Client: The target is a bacterial clan AA aspartic protease: MISGFVSSHDEAIIELNVRGPGSRSLSVEAVIDTGFNRSLTLPHDQIEILGLEWRSRGQALLADGTVSVFDVYDATVDWNGEQRSLEIHEADSTPLVGMELIKGYELRIQVTEGGAVTLERLS

The starting nanobody, numbered sequentially along its chain, is: QVQLQESGGGLVQAGDSLRLSCAASGRIPSNFHGGWFRQAPGKEREFVAASTATIKYGDSVKGRFTISRNNAKNTVYLQMNSLKPEDTAVYYCVALEFLAYLPDGGRAYEIYWGQGTQVTVSS

In silico complex, binder last:
Amino acid sequence: MISGFVSSHDEAIIELNVRGPGSRSLSVEAVIDTGFNRSLTLPHDQIEILGLEWRSRGQALLADGTVSVFDVYDATVDWNGEQRSLEIHEADSTPLVGMELIKGYELRIQVTEGGAVTLERLS
Amino acid sequence: QVQLQESGGGLVQAGDSLRLSCAASGRIPSNFHGGWFRQAPGKEREFVAASTATIKYGDSVKGRFTISRNNAKNTVYLQMNSLKPEDTAVYYCVALEFLAYLPDGGRAYEIYWGQGTQVTVSS
Repeated sequence: MISGFVSSHDEAIIELNVRGPGSRSLSVEAVIDTGFNRSLTLPHDQIEILGLEWRSRGQALLADGTVSVFDVYDATVDWNGEQRSLEIHEADSTPLVGMELIKGYELRIQVTEGGAVTLERLS
Repeated sequence: QVQLQESGGGLVQAGDSLRLSCAASGRIPSNFHGGWFRQAPGKEREFVAASTATIKYGDSVKGRFTISRNNAKNTVYLQMNSLKPEDTAVYYCVALEFLAYLPDGGRAYEIYWGQGTQVTVSS
């Protein structure tokens, strides 16, 4: 079971350990966002600290109609007592946990400040 | 993942109308977000239209082009009226998936590109 809490800004927050090469790791606070379909986003500085291996480049449409580039990296996370390989999408924002990473889990959110957030594996 | 197929391109005269279609298949969200870009010879790709949470148009096509969609067919359309020779370009359908929030609260969308369809407007 993975546990977290609802912040004063009404966001469901969990903490996860992200691993890079050379025994590098970082504890990351991330917002669960069910509208995000991939696994995990990280800002550039955390990707650099971890030394993550580059995988590919994508393009994003911004609110003003312009196109920006973003990079995708490989990483491993500690996830419910196991190590899990995943792709990191670089984004200059609060890290997001998406539906791809939580697939196979029941998400429960007590939506009030300090409320419990739980992810339990579906049988 | 998502696969895009454009159709409806061709050769037309200035002042004519043309309707482009883009059918999506494969892994498609329930609320299909779609858009159009174009690239004229020797120029950079230019934003034309997007249908996400809101509808947005590039400045050069406002009032002449209309984006619409048929969710049952996972198809997005671009109705192009009052065509000009300057509208000659390869038109690319795009699929848009939410990626991140911007610092100003707007949304960034990852772009998945179609193969393009040629539109040629003669005088």

Consultant: Every structure and binding effect here is a computational judgment of a predicted interface, not a measurement.

Client: What does Y112P in the binder's CDR3 do?

Consultant: It makes a far poorer predicted binder. Tyr112 hydrogen-bonds to the target's Arg38, whereas the proline variant cannot be placed reliably. Proline removes the hydroxyl and constrains the backbone, and either could matter.

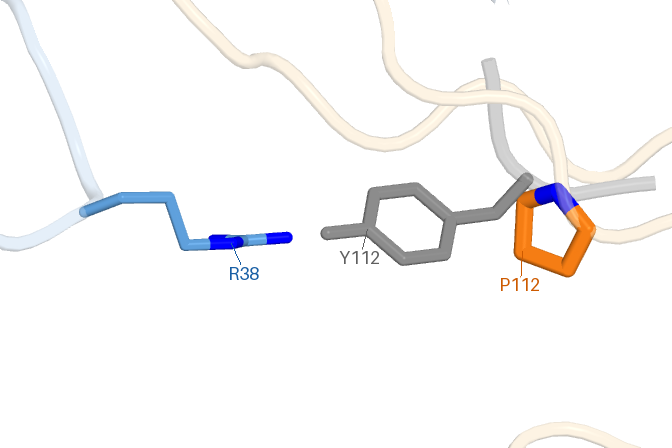
Y112P near target Arg38, with the old side chain gray, the new one orange and target residues blue. Only one of the repeated predictions is pictured each time, with dashes for its possible hydrogen bonds; a bond that most other predictions lack is treated as absent in the text.

Client: And E97P, also in CDR3?

Consultant: Predicted binding is about unchanged. Glu97's salt bridge to target Arg38 disappears, Pro97 finds no lasting partner, and the pose shifts. Binder Phe98 trades the target's Phe36 and Leu96 for Asn37, and Ala100 replaces Leu99 against target Phe70, which may compensate. The start remains the reference.

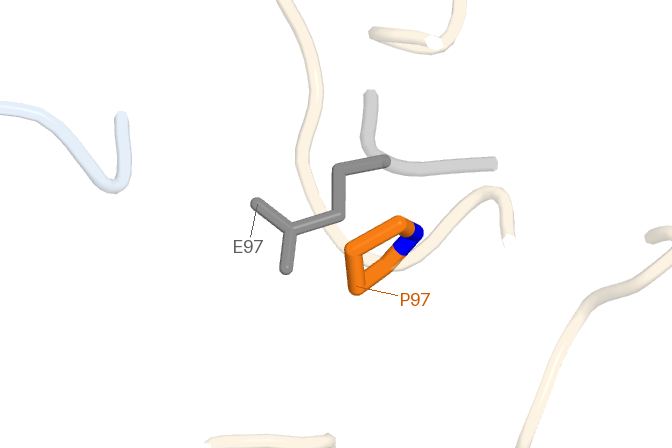
E97P, with the old binder overlaid on the new pose.

Client: What about R27Y in CDR1 with L96Y in CDR3?

Consultant: The pair underperforms badly in silico. Arg27's positive charge no longer sits near target Arg38, and Tyr27 has no stable contact. Tyr96, like the leucine, rests on target Leu61. Elsewhere, new hydrogen bonds form, but packing on the target's Phe36, Asp64 and Gly65 is lost. Neither mutation can be blamed individually.

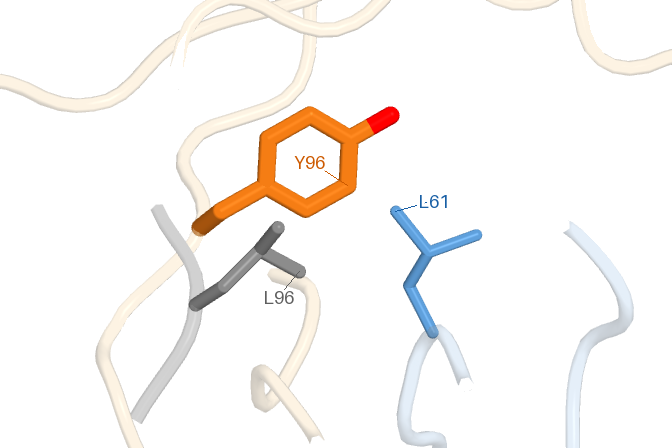
L96Y beside target Leu61.

Client: The next step combines Y101L and A108Y in CDR3.

Consultant: That is expected to be a much weaker binder. Tyr101 hydrogen-bonds to target Asp33, and Ala108 grazes target Leu61 and Leu62. The variant has no dependable pose, so crowding by the larger Tyr108 is only a possibility.

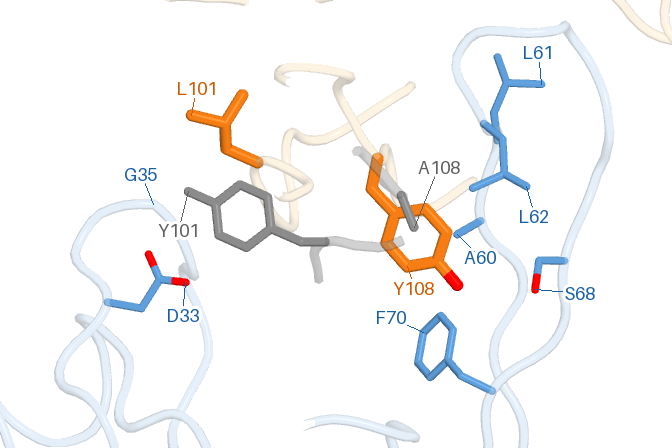
Y101L and A108Y, with target residues including Asp33, Leu61 and Leu62.

Client: How do L102V and I111F fare in that loop?

Consultant: They are predicted to diminish binding sharply. Leu102 lies against target Leu62, while Ile111 nestles among the target's Gln59, Ala60, Leu61 and Val67, pairing backbones with Gln59. The variant's placement is uncertain. Valine may be too short, phenylalanine too bulky, or both.

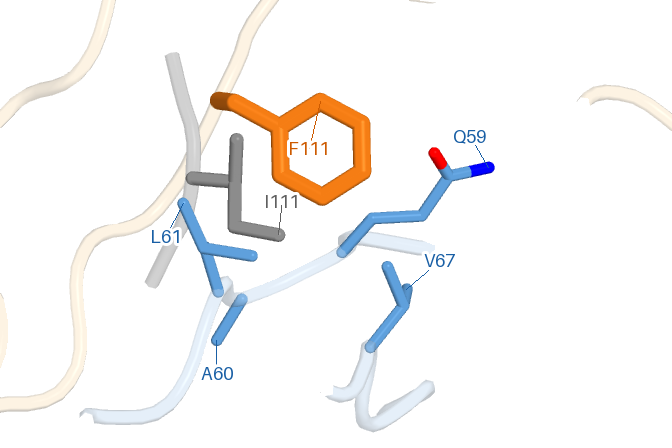
I111F among target Gln59, Ala60, Leu61 and Val67.

Client: And the neighboring E110P?

Consultant: It is a far poorer predicted binder. Glu110 leans on target Phe70, and no trustworthy pose emerges with proline. The flanking residues both form backbone hydrogen bonds with a target strand, so proline may distort that pairing.

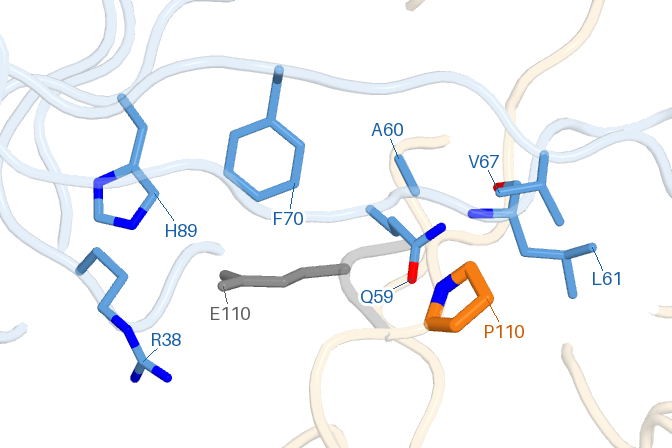
E110P overlaid on the earlier pose, with target residues including Arg38, Gln59, Leu61 and Phe70.

Client: What does Y101K do alone?

Consultant: It performs about level with the reference in silico and is not kept. The hydrogen bond to target Asp33 goes, Lys101 only brushes target Ser93, and Leu102 leaves target Leu62. The tyrosine side chain therefore seems dispensable in this design.

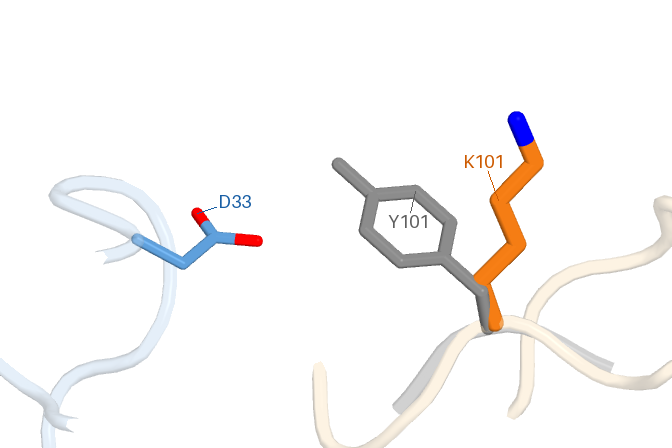
Y101K near target Asp33.

Client: And Y109V, further along CDR3?

Consultant: Expect a much weaker binder. Tyr109 pairs its backbone with target Leu61, while the valine variant has no reliable placement. Valine could make the same bond, so the ring may instead be needed to support the loop's shape.

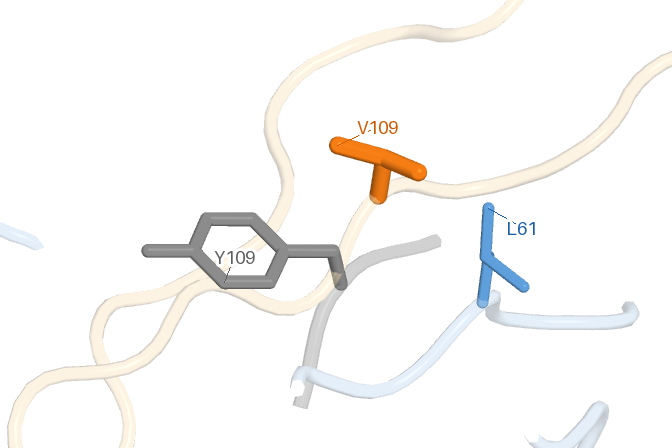
Y109V beside target Leu61.

Client: What about H33Y in CDR1 with A53V in CDR2?

Consultant: This pair outperforms the start in silico and becomes the reference. Neither position consistently touches the target before or after, so direct contacts do not explain the gain. The larger side chains might help brace the binding loops.

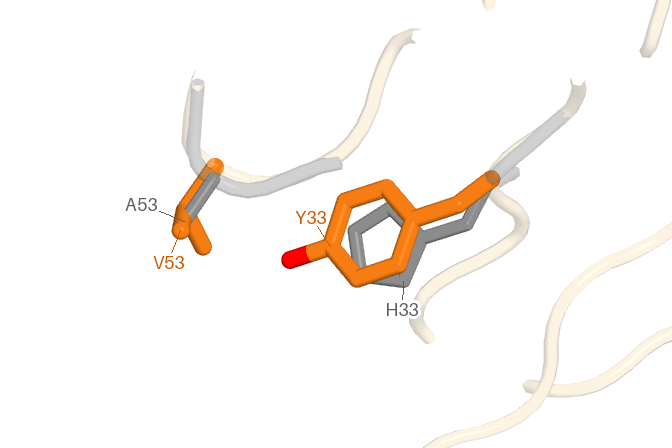
H33Y and A53V, with the old binder overlaid on the new pose.

Client: From there, what do F98V and Y101G do in CDR3?

Consultant: They are predicted to diminish binding greatly. In the new reference, Phe98 rests on target Asn37, and Tyr101 lies against target Gly35, their backbones hydrogen-bonded. Val98 merely skims that target loop, and Gly101 loses hold. Reduced packing and glycine's flexibility are both plausible causes.

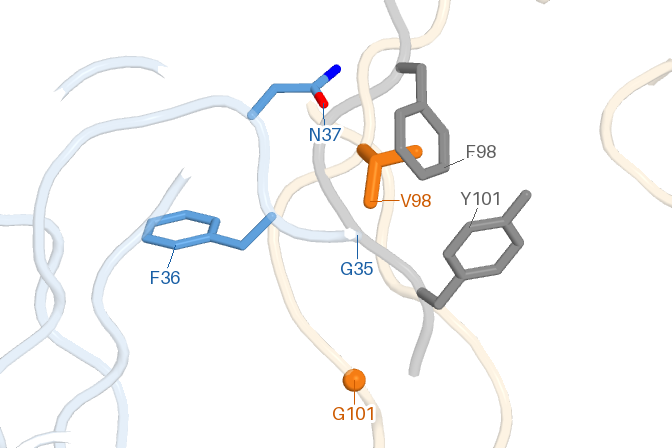
F98V and Y101G near target Gly35, Phe36 and Asn37.

Client: And F98V with Y112N?

Consultant: That makes a far poorer predicted binder. Val98 exchanges the ring's packing on target Asn37 for a hydrogen bond through its backbone, and Asn112 loses tyrosine's faint touch on target Arg38. Suspicion falls on F98V again, but it is not isolated.

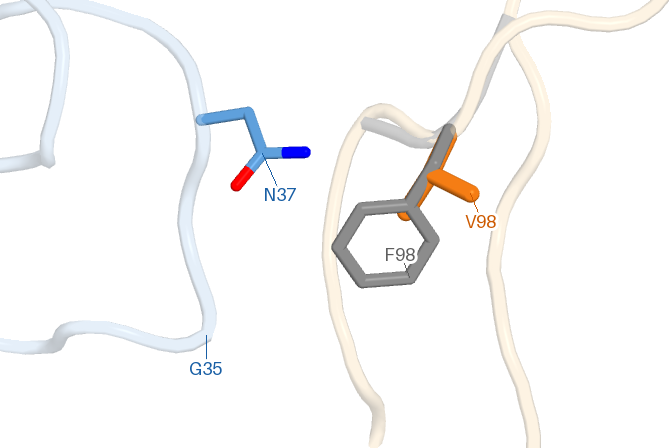
F98V near target Gly35 and Asn37.

Client: How does K56T in CDR2 fare?

Consultant: It underperforms heavily in silico. Lys56 lies against target Asp64, whereas Thr56 hardly reaches target Ala63. Lysine's length, and perhaps its positive charge, appear to suit this acidic loop.

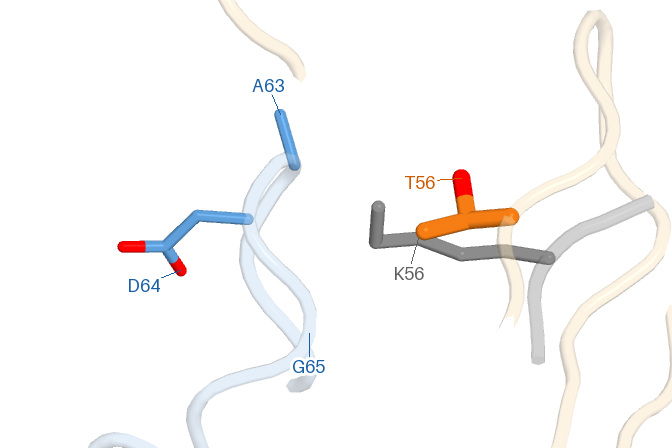
K56T beside target Ala63, Asp64 and Gly65.

Client: What about F98Y with L99Q in CDR3?

Consultant: The result is expected to be a much weaker binder. The ring at position 98 moves from target Asn37 to Gly35. Leu99 pairs backbones with target Asn37 and presses on Arg38 and Phe70, while Gln99 only grazes target Phe36 and Arg38. Polar glutamine may fit poorly there, though tyrosine could contribute.

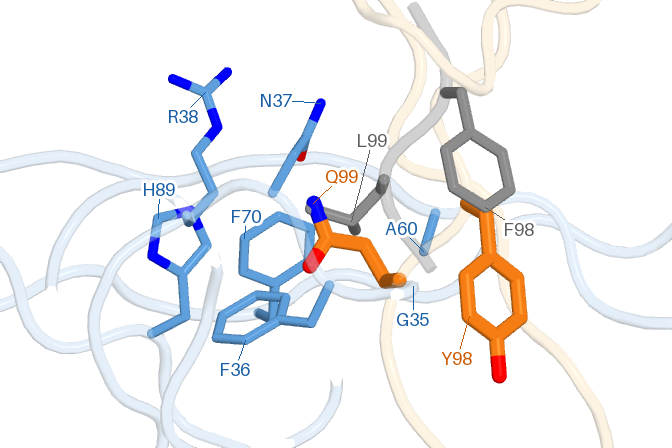
F98Y and L99Q, with target residues including Gly35, Asn37, Arg38 and Phe70.

Client: And N31E in CDR1?

Consultant: It is predicted to boost binding and joins the reference. Neither Asn31 nor Glu31 holds a target contact, but binder Phe98 gains a backbone hydrogen bond to target Arg38. The effect looks indirect, perhaps through added negative charge favoring that arginine.

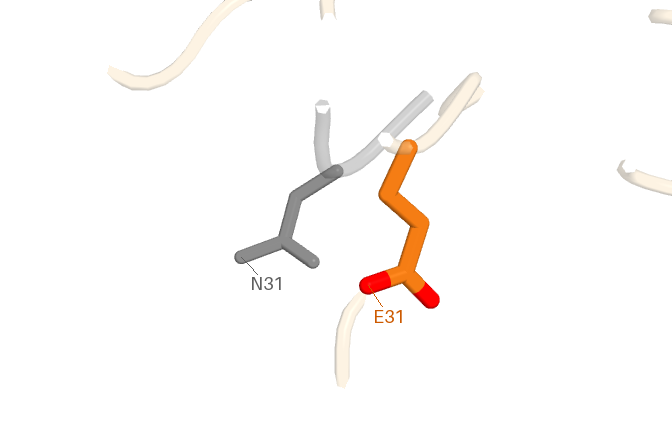
N31E in the binder.

Client: What does I28V do in the same loop?

Consultant: Predicted binding stays much the same, so the reference stands. Neither residue settles against the target, and trimming a methyl group here seems to matter little.

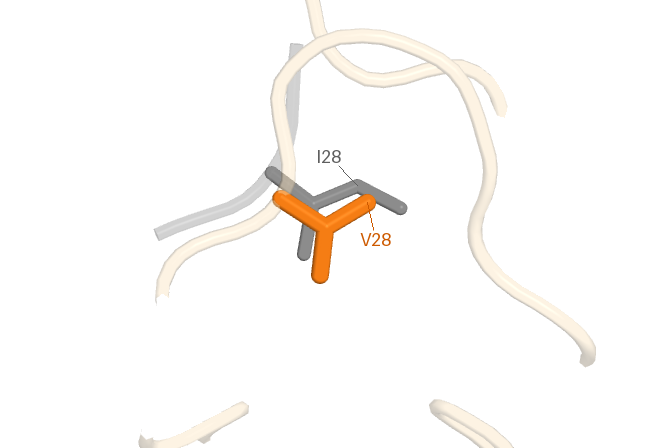
I28V in the binder.

Client: And L99Q with L102W in CDR3?

Consultant: They underperform by a wide margin in silico. Gln99 still meets target Phe70 but loses leucine's backbone pairing with Asn37 and packing on Arg38. Binder Phe98's hydrogen bond to Arg38 also goes. Trp102 stays on target Leu62, so the lost contacts point toward L99Q without proving it responsible.

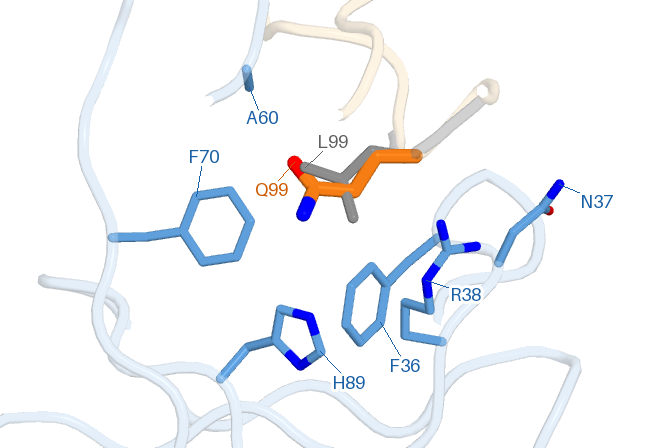
L99Q, with target residues including Asn37, Arg38 and Phe70.

Client: Which design is best overall?

Consultant: The one carrying N31E, H33Y and A53V, a far better predicted binder than the start, with a confidently modelled interface: QVQLQESGGGLVQAGDSLRLSCAASGRIPSEFYGGWFRQAPGKEREFVAASTVTIKYGDSVKGRFTISRNNAKNTVYLQMNSLKPEDTAVYYCVALEFLAYLPDGGRAYEIYWGQGTQVTVSS

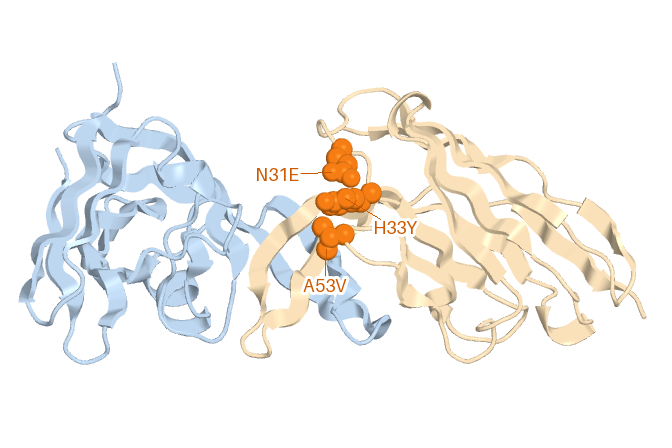
The final complex, with the target pale blue, the binder pale orange and the mutated side chains as orange spheres.

Client: So what does this target want from a binder?

Consultant: The predictions favor a CDR3 that pairs backbones with both a strand and a loop of the target. Binder Tyr109 and Ile111 bond to the strand at Leu61 and Gln59, while binder Leu99 and Tyr101 bond to the loop at Asn37 and Gly35.

For side chains, they favor tyrosine over valine at binder position 109, and a long lysine at 56 against target Ala63 and Asp64. Hydrophobic Phe98, Leu99, Leu102 and Ile111 look worth keeping, though that evidence comes from paired mutations. The binder's Phe37, Phe47, Leu96 and Trp113 add packing across target Gln59, Leu61 and Val67. Acidic Glu97 and Glu110 form salt bridges with target Arg38, although Glu97 is replaceable in the starting design.

The predictions disfavor proline at binder positions 110 and 112, and combinations that shrink Phe98 or make Leu99 polar. The predicted gains come from leaving the contact residues intact and changing CDR1 and CDR2 positions with no lasting target contact: glutamate at 31, and tyrosine at 33 together with valine at 53.